The target is an HPr family phosphocarrier protein from Planctomycetota.

Target sequence: MTADTLRQTVTITNPQGFHMRPMAAFVEAARLFPGCTVTVTRSGMVPVDGKSMLSLMGLVAVQGAEVLLEVSGPGAGEALSALVHVFHRNFDEE

Starting binder: SDAEFKRLLDEAAPFPDTPDEMEREYRAALRRLLREGIISRRQYRRGRRFVRRLARKLRRAARAAQ

The predicted pose of the binder on its target:
Amino acid sequence: MTADTLRQTVTITNPQGFHMRPMAAFVEAARLFPGCTVTVTRSGMVPVDGKSMLSLMGLVAVQGAEVLLEVSGPGAGEALSALVHVFHRNFDEE
Amino acid sequence: SDAEFKRLLDEAAPFPDTPDEMEREYRAALRRLLREGIISRRQYRRGRRFVRRLARKLRRAARAAQ
């Protein structure tokens, strides 16, 4: 039996990129699922911890960047949905 | 380790809104950790350089977006 990891790519669409306001919302949402592992990968970089503000800041994900969200653990589907929603909600507000 | 150091900073500072605020808040957090004896002066200097480098990276990205 293999561990199930759910994956989804999101594209950063807003002009300011994945800046600190949506990033903080993402971290807060990810931390609501303590049993889940959340990793974020920008193309060409090593995966980083999606529950770490410092690690996410290091991605420097500008407009047009694609990031891969990977979630595993109990409730991974709900966690992934919440995290994708953070992107959609925060980018619509910019 | 780098991972543990990042965890300490993530827990010690509020989430910043801008690169300037990030540099300011994380420098203040590093000073508190040094004062409380949680990190050494060597770790403090490493952290100051790390935070400054990250802030520069973030400012550069923000300028390119304009």

All structures here are computer models, and all binding outcomes are predictions drawn from them, not measurements.

## Mutant 1

Q: Does the binder lose predicted affinity with p.Ala3Ile and p.Lys6Pro?

A: No, it gains affinity. Ile3 packs against target Leu54, which Ala3 never steadily reached, and Pro6 keeps Lys6's contact there. Binder Arg7 gains a salt bridge to target Asp49 and contact with Lys51. Added hydrophobic cover plausibly helps, though neither substitution is tested alone. This mutant becomes the incumbent, the best design so far.

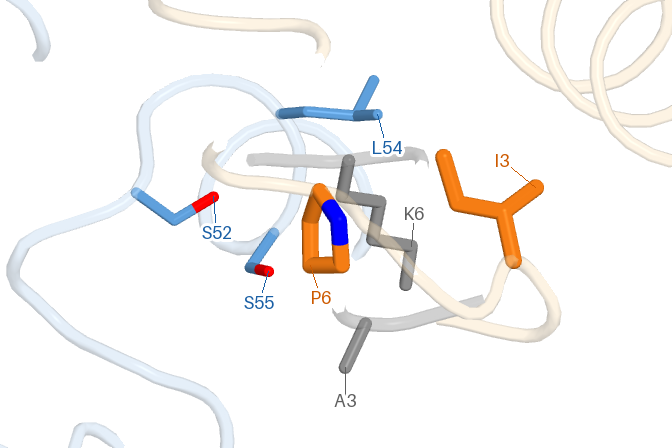
Binder p.Ala3Ile and p.Lys6Pro near target Ser52, Leu54 and Ser55, with old side chains gray, new ones orange and target residues blue. Here and below, any dashes link polar atoms that lie close in one sampled model; the text goes by what most predictions agree on, which may be fewer bonds.

## Mutant 2

Q: Are p.Pro6Leu and p.Tyr26Phe expected to increase affinity?

A: No; a decrease is expected. Phe26 preserves the tyrosine's contacts with target Leu54 and Met57, but Leu6 only grazes the Leu54 that proline rested on. Binder Arg7 also loses its salt bridge. The first helix may sit less snugly, although the missing hydroxyl could matter too. The incumbent stays.

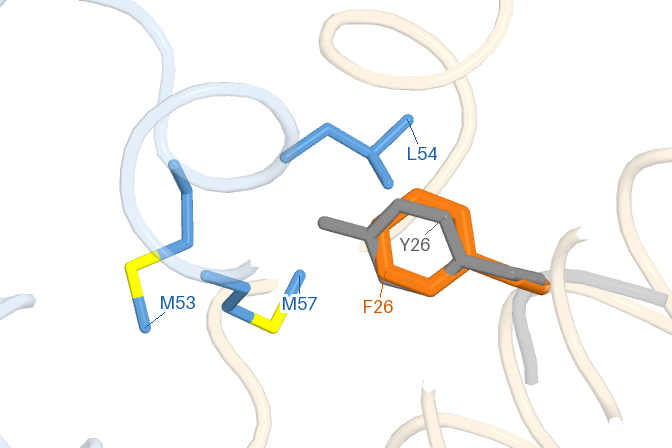
Binder p.Tyr26Phe near target Met53, Leu54 and Met57.

## Mutant 3

Q: Suppose p.Pro16Leu and p.Thr18Phe were introduced. What would happen to predicted binding?

A: It would probably weaken greatly. In the binder's loop, Pro16 lay against target Met20 and Met53, while Thr18 skimmed Met20. The mutant has no reliable placement, perhaps because the loop needs proline's rigidity or cannot fit the added bulk. Both are dropped.

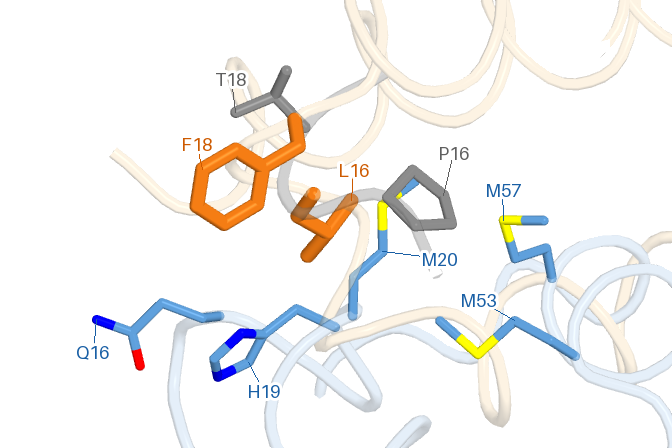
Binder p.Pro16Leu and p.Thr18Phe, overlaid on the earlier pose, near target Met20, Met53 and Met57.

## Mutant 4

Q: Does p.Met22Phe make this a weaker binder in the model?

A: No, a stronger one. On the second helix, Phe22 keeps methionine's contacts with target Met20 and Met57 and also reaches target Leu54. The binder's own Leu54 now meets target Gly58. A broad, rigid ring seems to fill this nonpolar patch better. This is the new incumbent.

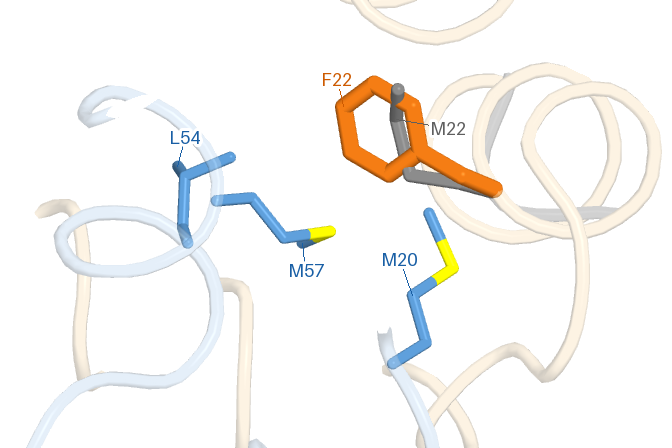
Binder p.Met22Phe near target Met20, Leu54 and Met57.

## Mutant 5

Q: Is predicted affinity lost with p.Phe22Tyr and p.Leu54Tyr?

A: Yes, a great deal. Binder Phe22 and Leu54 both pressed against target Met57, and with tyrosines there the model cannot settle on a complex. Buried hydroxyls or crowding near target Gly58 could be responsible. Neither is kept.

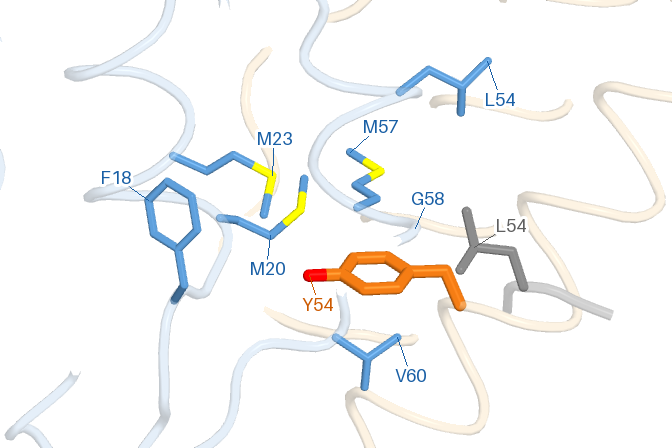
Binder p.Leu54Tyr near target Met57, Gly58 and Val60.

## Mutant 6

Q: Are p.Phe15Tyr and p.Phe22Asn expected to raise affinity?

A: No; a steep fall is expected. Binder Phe15 covered target Ala24, Val27 and Met53, and Phe22 covered the neighboring hydrophobic patch. The mutant docks uncertainly, plausibly because polar groups shed water here without finding partners. The incumbent stands.

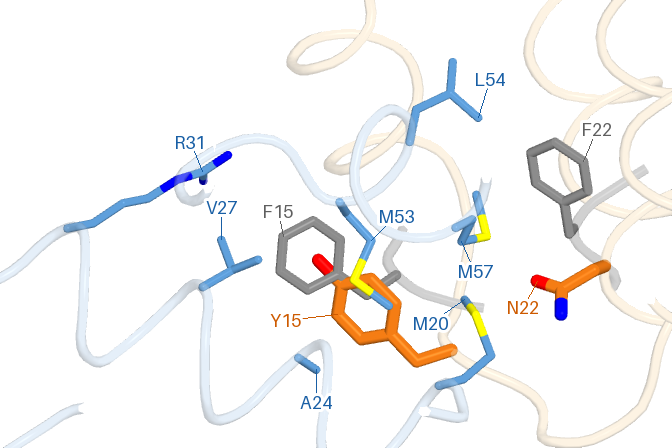
Binder p.Phe15Tyr and p.Phe22Asn near target Ala24, Val27, Met53 and Met57.

## Mutant 7

Q: Suppose the binder carried p.Asp10Glu and p.Pro19Ala. How would predicted binding change?

A: It would probably weaken sharply. Glu10 keeps aspartate's hydrogen bonds to target Ser52 and the backbone of Met53 and Leu54, even adding a salt bridge to Arg31. However, Ala19 hardly reaches target Met20, where proline packed. Binder Phe15 loses target Val27, and binder Pro16 and Tyr26 lose Met57. The lost packing apparently outweighs the new charge pair, so both are discarded.

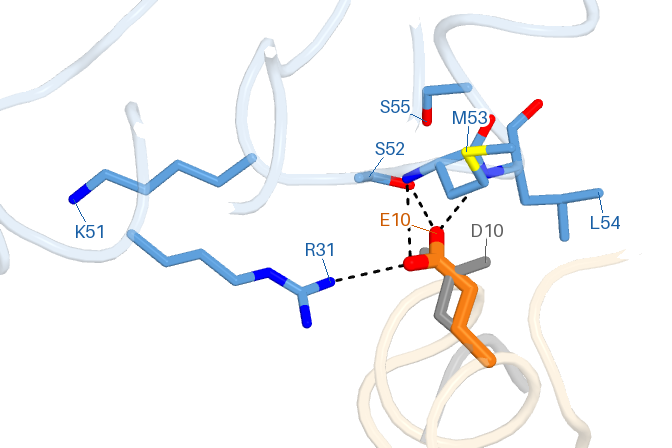
Binder p.Asp10Glu near target Arg31, Ser52, Met53 and Leu54.

## Mutant 8

Q: Do p.Thr18Ser and p.Phe50Tyr weaken modeled binding?

A: No, they strengthen it. Ser18 brushes target Met20 as threonine did, and Tyr50, on the third helix, rests on target Leu54 as phenylalanine did. These unchanged contacts do not explain the gain. Both join the incumbent.

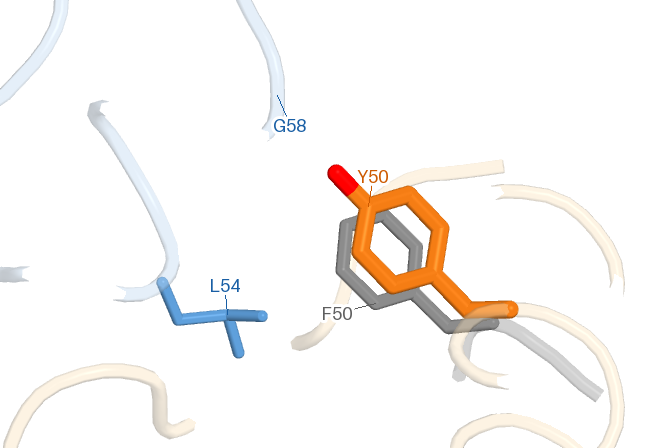
Binder p.Phe50Tyr near target Leu54 and Gly58.

## Mutant 9

Q: Does the mutant with p.Pro6Glu and p.Tyr50Ala lose predicted affinity?

A: Yes, heavily. Glu6 retains proline's contact with target Leu54 and adds a hydrogen bond to Ser55, but Ala50 no longer reaches the target steadily. Binder Arg7 also leaves target Lys51. Removing the ring that sheltered target Leu54 may cost more than the bond returns. The incumbent remains.

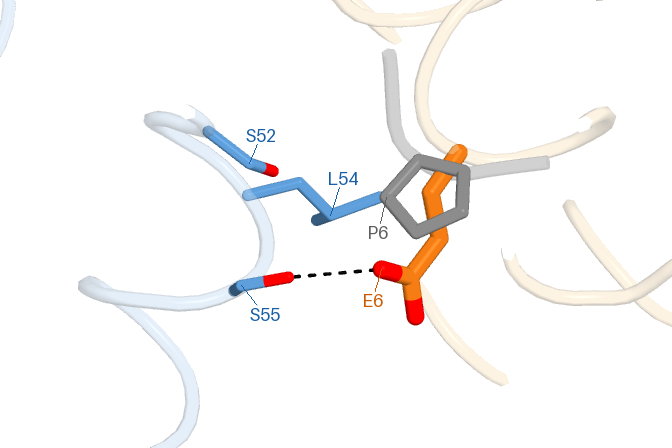
Binder p.Pro6Glu near target Ser52, Leu54 and Ser55.

## Mutant 10

Q: Should p.Pro6Trp and p.Pro16Phe be expected to increase affinity?

A: No; a large decrease is expected. Binder Pro6 touched target Leu54, and Pro16 nestled among target Met20, Met53 and Met57. No dependable complex emerges with the aromatics, which may be too large or may free the backbone too much. Neither carries forward.

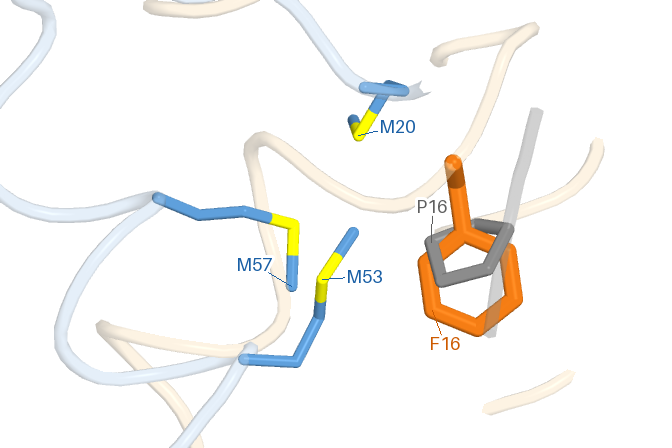
Binder p.Pro16Phe, overlaid on the earlier pose, near target Met20, Met53 and Met57.

## Mutant 11

Q: Suppose p.Leu54Phe and p.Leu58Ile were made. What would the model predict for binding?

A: It would likely be much weaker. Both binder leucines leaned on target Met57 from the third helix, and the mutant's position is uncertain. Since the replacements are still hydrophobic, shape is the likelier problem. Both leucines stay.

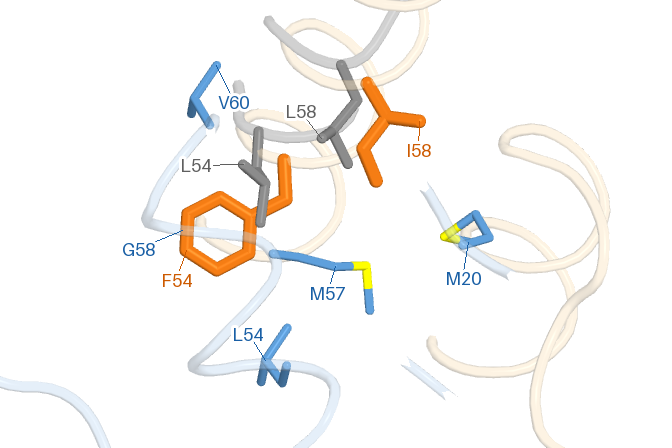
Binder p.Leu54Phe and p.Leu58Ile near target Met20, Met57 and Gly58.

## Mutant 12

Q: Does p.Tyr26Trp make for a weaker predicted binder?

A: Yes, far weaker. Trp26 meets target Leu54 and Met57 just as tyrosine did, so the contacts leave the loss unexplained. The larger ring might strain the packing between the binder's helices. Tyr26 is retained.

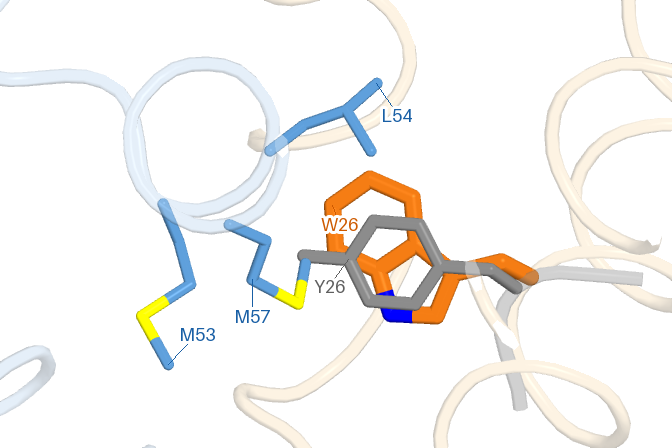
Binder p.Tyr26Trp near target Met53, Leu54 and Met57.

## Mutant 13

Q: Do p.Phe22Lys and p.Ala65Asn cost predicted affinity?

A: Yes, the loss is large. Binder Phe22 sat on target Leu54 and Met57, whereas Ala65, near the chain's end, only skimmed target Pro15 and Gln16. The mutant finds no convincing fit. A charge in the hydrophobic center is the likelier cause, though it is not tested alone. The incumbent holds.

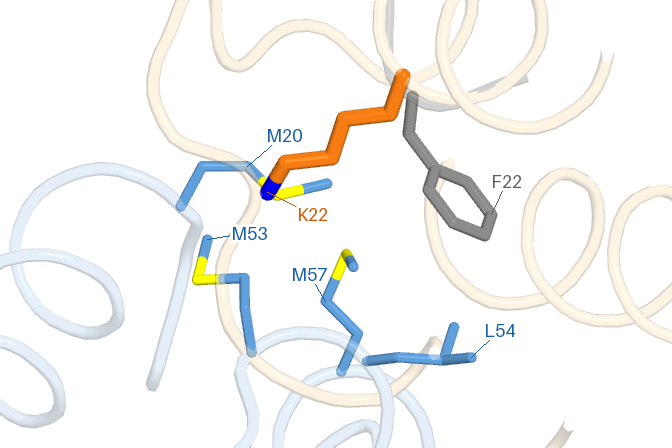
Binder p.Phe22Lys, overlaid on the earlier pose, near target Leu54 and Met57.

## Mutant 14

Q: Is higher affinity expected from p.Phe15Leu and p.Pro16Met?

A: No; much lower affinity is expected. The original loop pair spanned target Met20, Ala24, Val27, Met53 and Met57, and the new pair cannot be placed reliably. Flexible nonpolar chains may be poor stand-ins for rigid rings. Both are rejected.

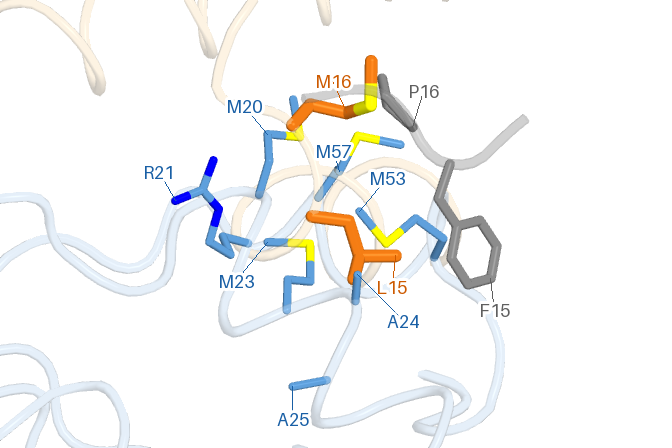
Binder p.Phe15Leu and p.Pro16Met, overlaid on the earlier pose, near target Met20, Ala24 and Met53.

## Mutant 15

Q: Suppose p.Tyr26Ile and p.Leu54Asn were introduced. What becomes of predicted binding?

A: It would probably drop steeply. Binder Tyr26 and Leu54 both helped enclose target Met57, and without them the docking is doubtful. A smaller side chain and a polar amide plausibly leave that methionine poorly covered. The incumbent is unchanged.

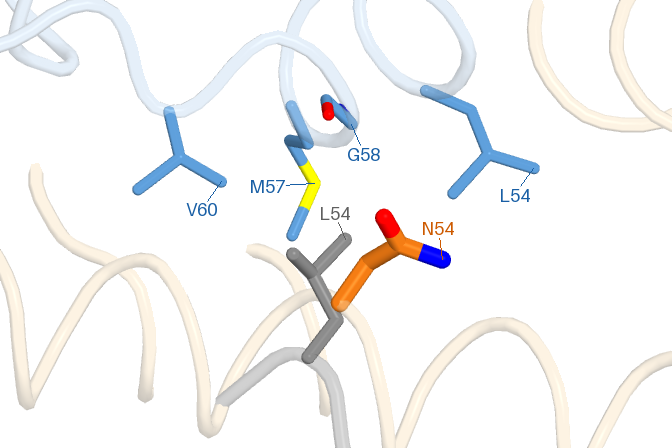
Binder p.Leu54Asn near target Met57, Gly58 and Val60.

## Mutant 16

Q: Do p.Leu54Pro and p.Leu58Gln make the modeled binder weaker?

A: Yes, much weaker. The leucines that met target Met57 are gone, and no trustworthy arrangement results. Proline may kink the third helix, while glutamine brings polarity to an oily surface. Neither is adopted.

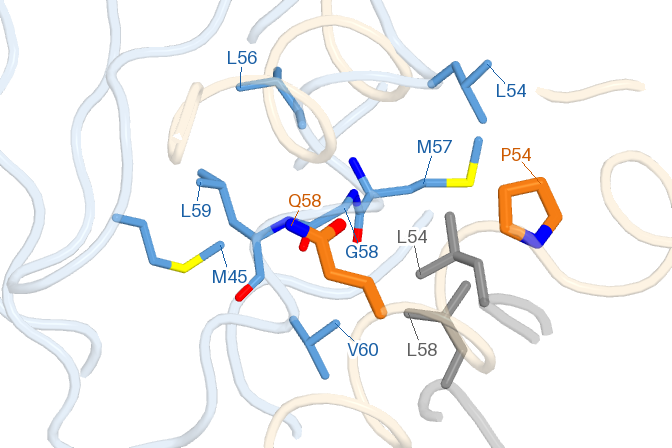
Binder p.Leu54Pro and p.Leu58Gln, overlaid on the earlier pose, near target Met57, Gly58 and Val60.

## Mutant 17

Q: Does the p.Leu54Met mutant lose predicted affinity?

A: Yes, it loses a lot. Binder Met54 keeps leucine's contacts with target Met57 and Gly58. Binder Tyr26, however, loses target Met57, while Phe15 picks up target Glu28. These shifts only partly explain the drop, but suggest that leucine's branched shape helps organize its neighbors. The incumbent stays.

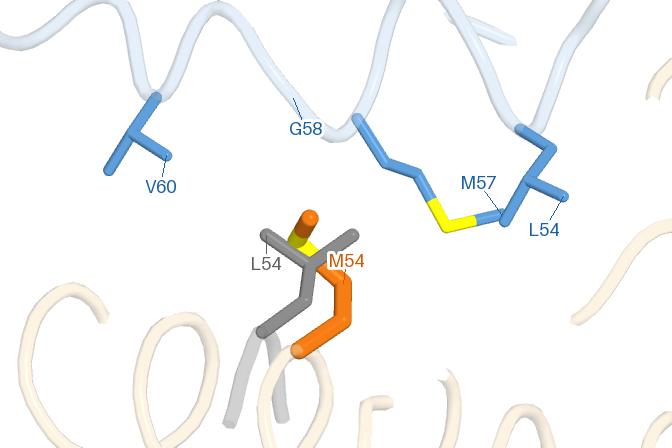
Binder p.Leu54Met near target Met57, Gly58 and Val60.

## What the target wants

The best design is mutant 8, which carries p.Ala3Ile, p.Lys6Pro, p.Thr18Ser, p.Met22Phe and p.Phe50Tyr. It is predicted to bind far better than the start, with a confidently modeled interface.

Final binder: SDIEFPRLLDEAAPFPDSPDEFEREYRAALRRLLREGIISRRQYRRGRRYVRRLARKLRRAARAAQ

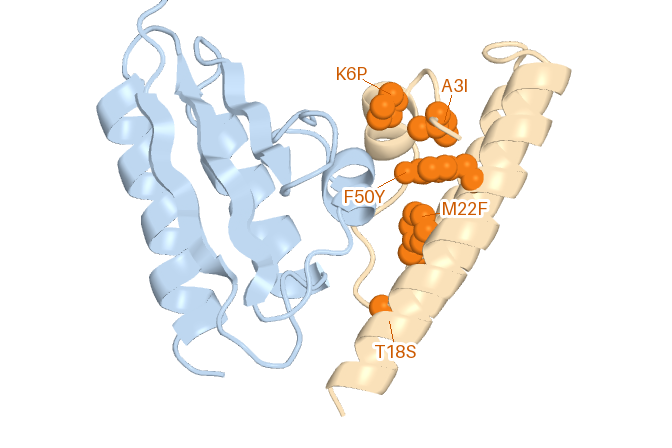
The final complex, with the target pale blue, the binder pale orange and side chains that differ from the start as orange spheres.

The predictions favor closely fitted nonpolar cover for target Leu54 and Met57. Binder Ile3, Pro6 and Tyr50 surround the leucine, binder Leu54 and Leu58 meet the methionine, and Phe22 and Tyr26 bridge the two. In the binder's loop, rigid Phe15 and Pro16 extend this cover over target Met20, Ala24, Val27 and Met53.

The favored polar contacts lie beside this patch. Binder Asp10 hydrogen-bonds to target Ser52 and the adjoining backbone, and binder Arg7 pairs with target Asp49.

The predictions argue against tryptophan at binder position 26 and methionine at 54. Less firmly, since these came in paired substitutions, they disfavor polar side chains at 22, any other tested replacement for binder Leu54, removing the ring at 50, replacing the interface prolines, and trading hydrophobic packing for an extra salt bridge or hydrogen bond.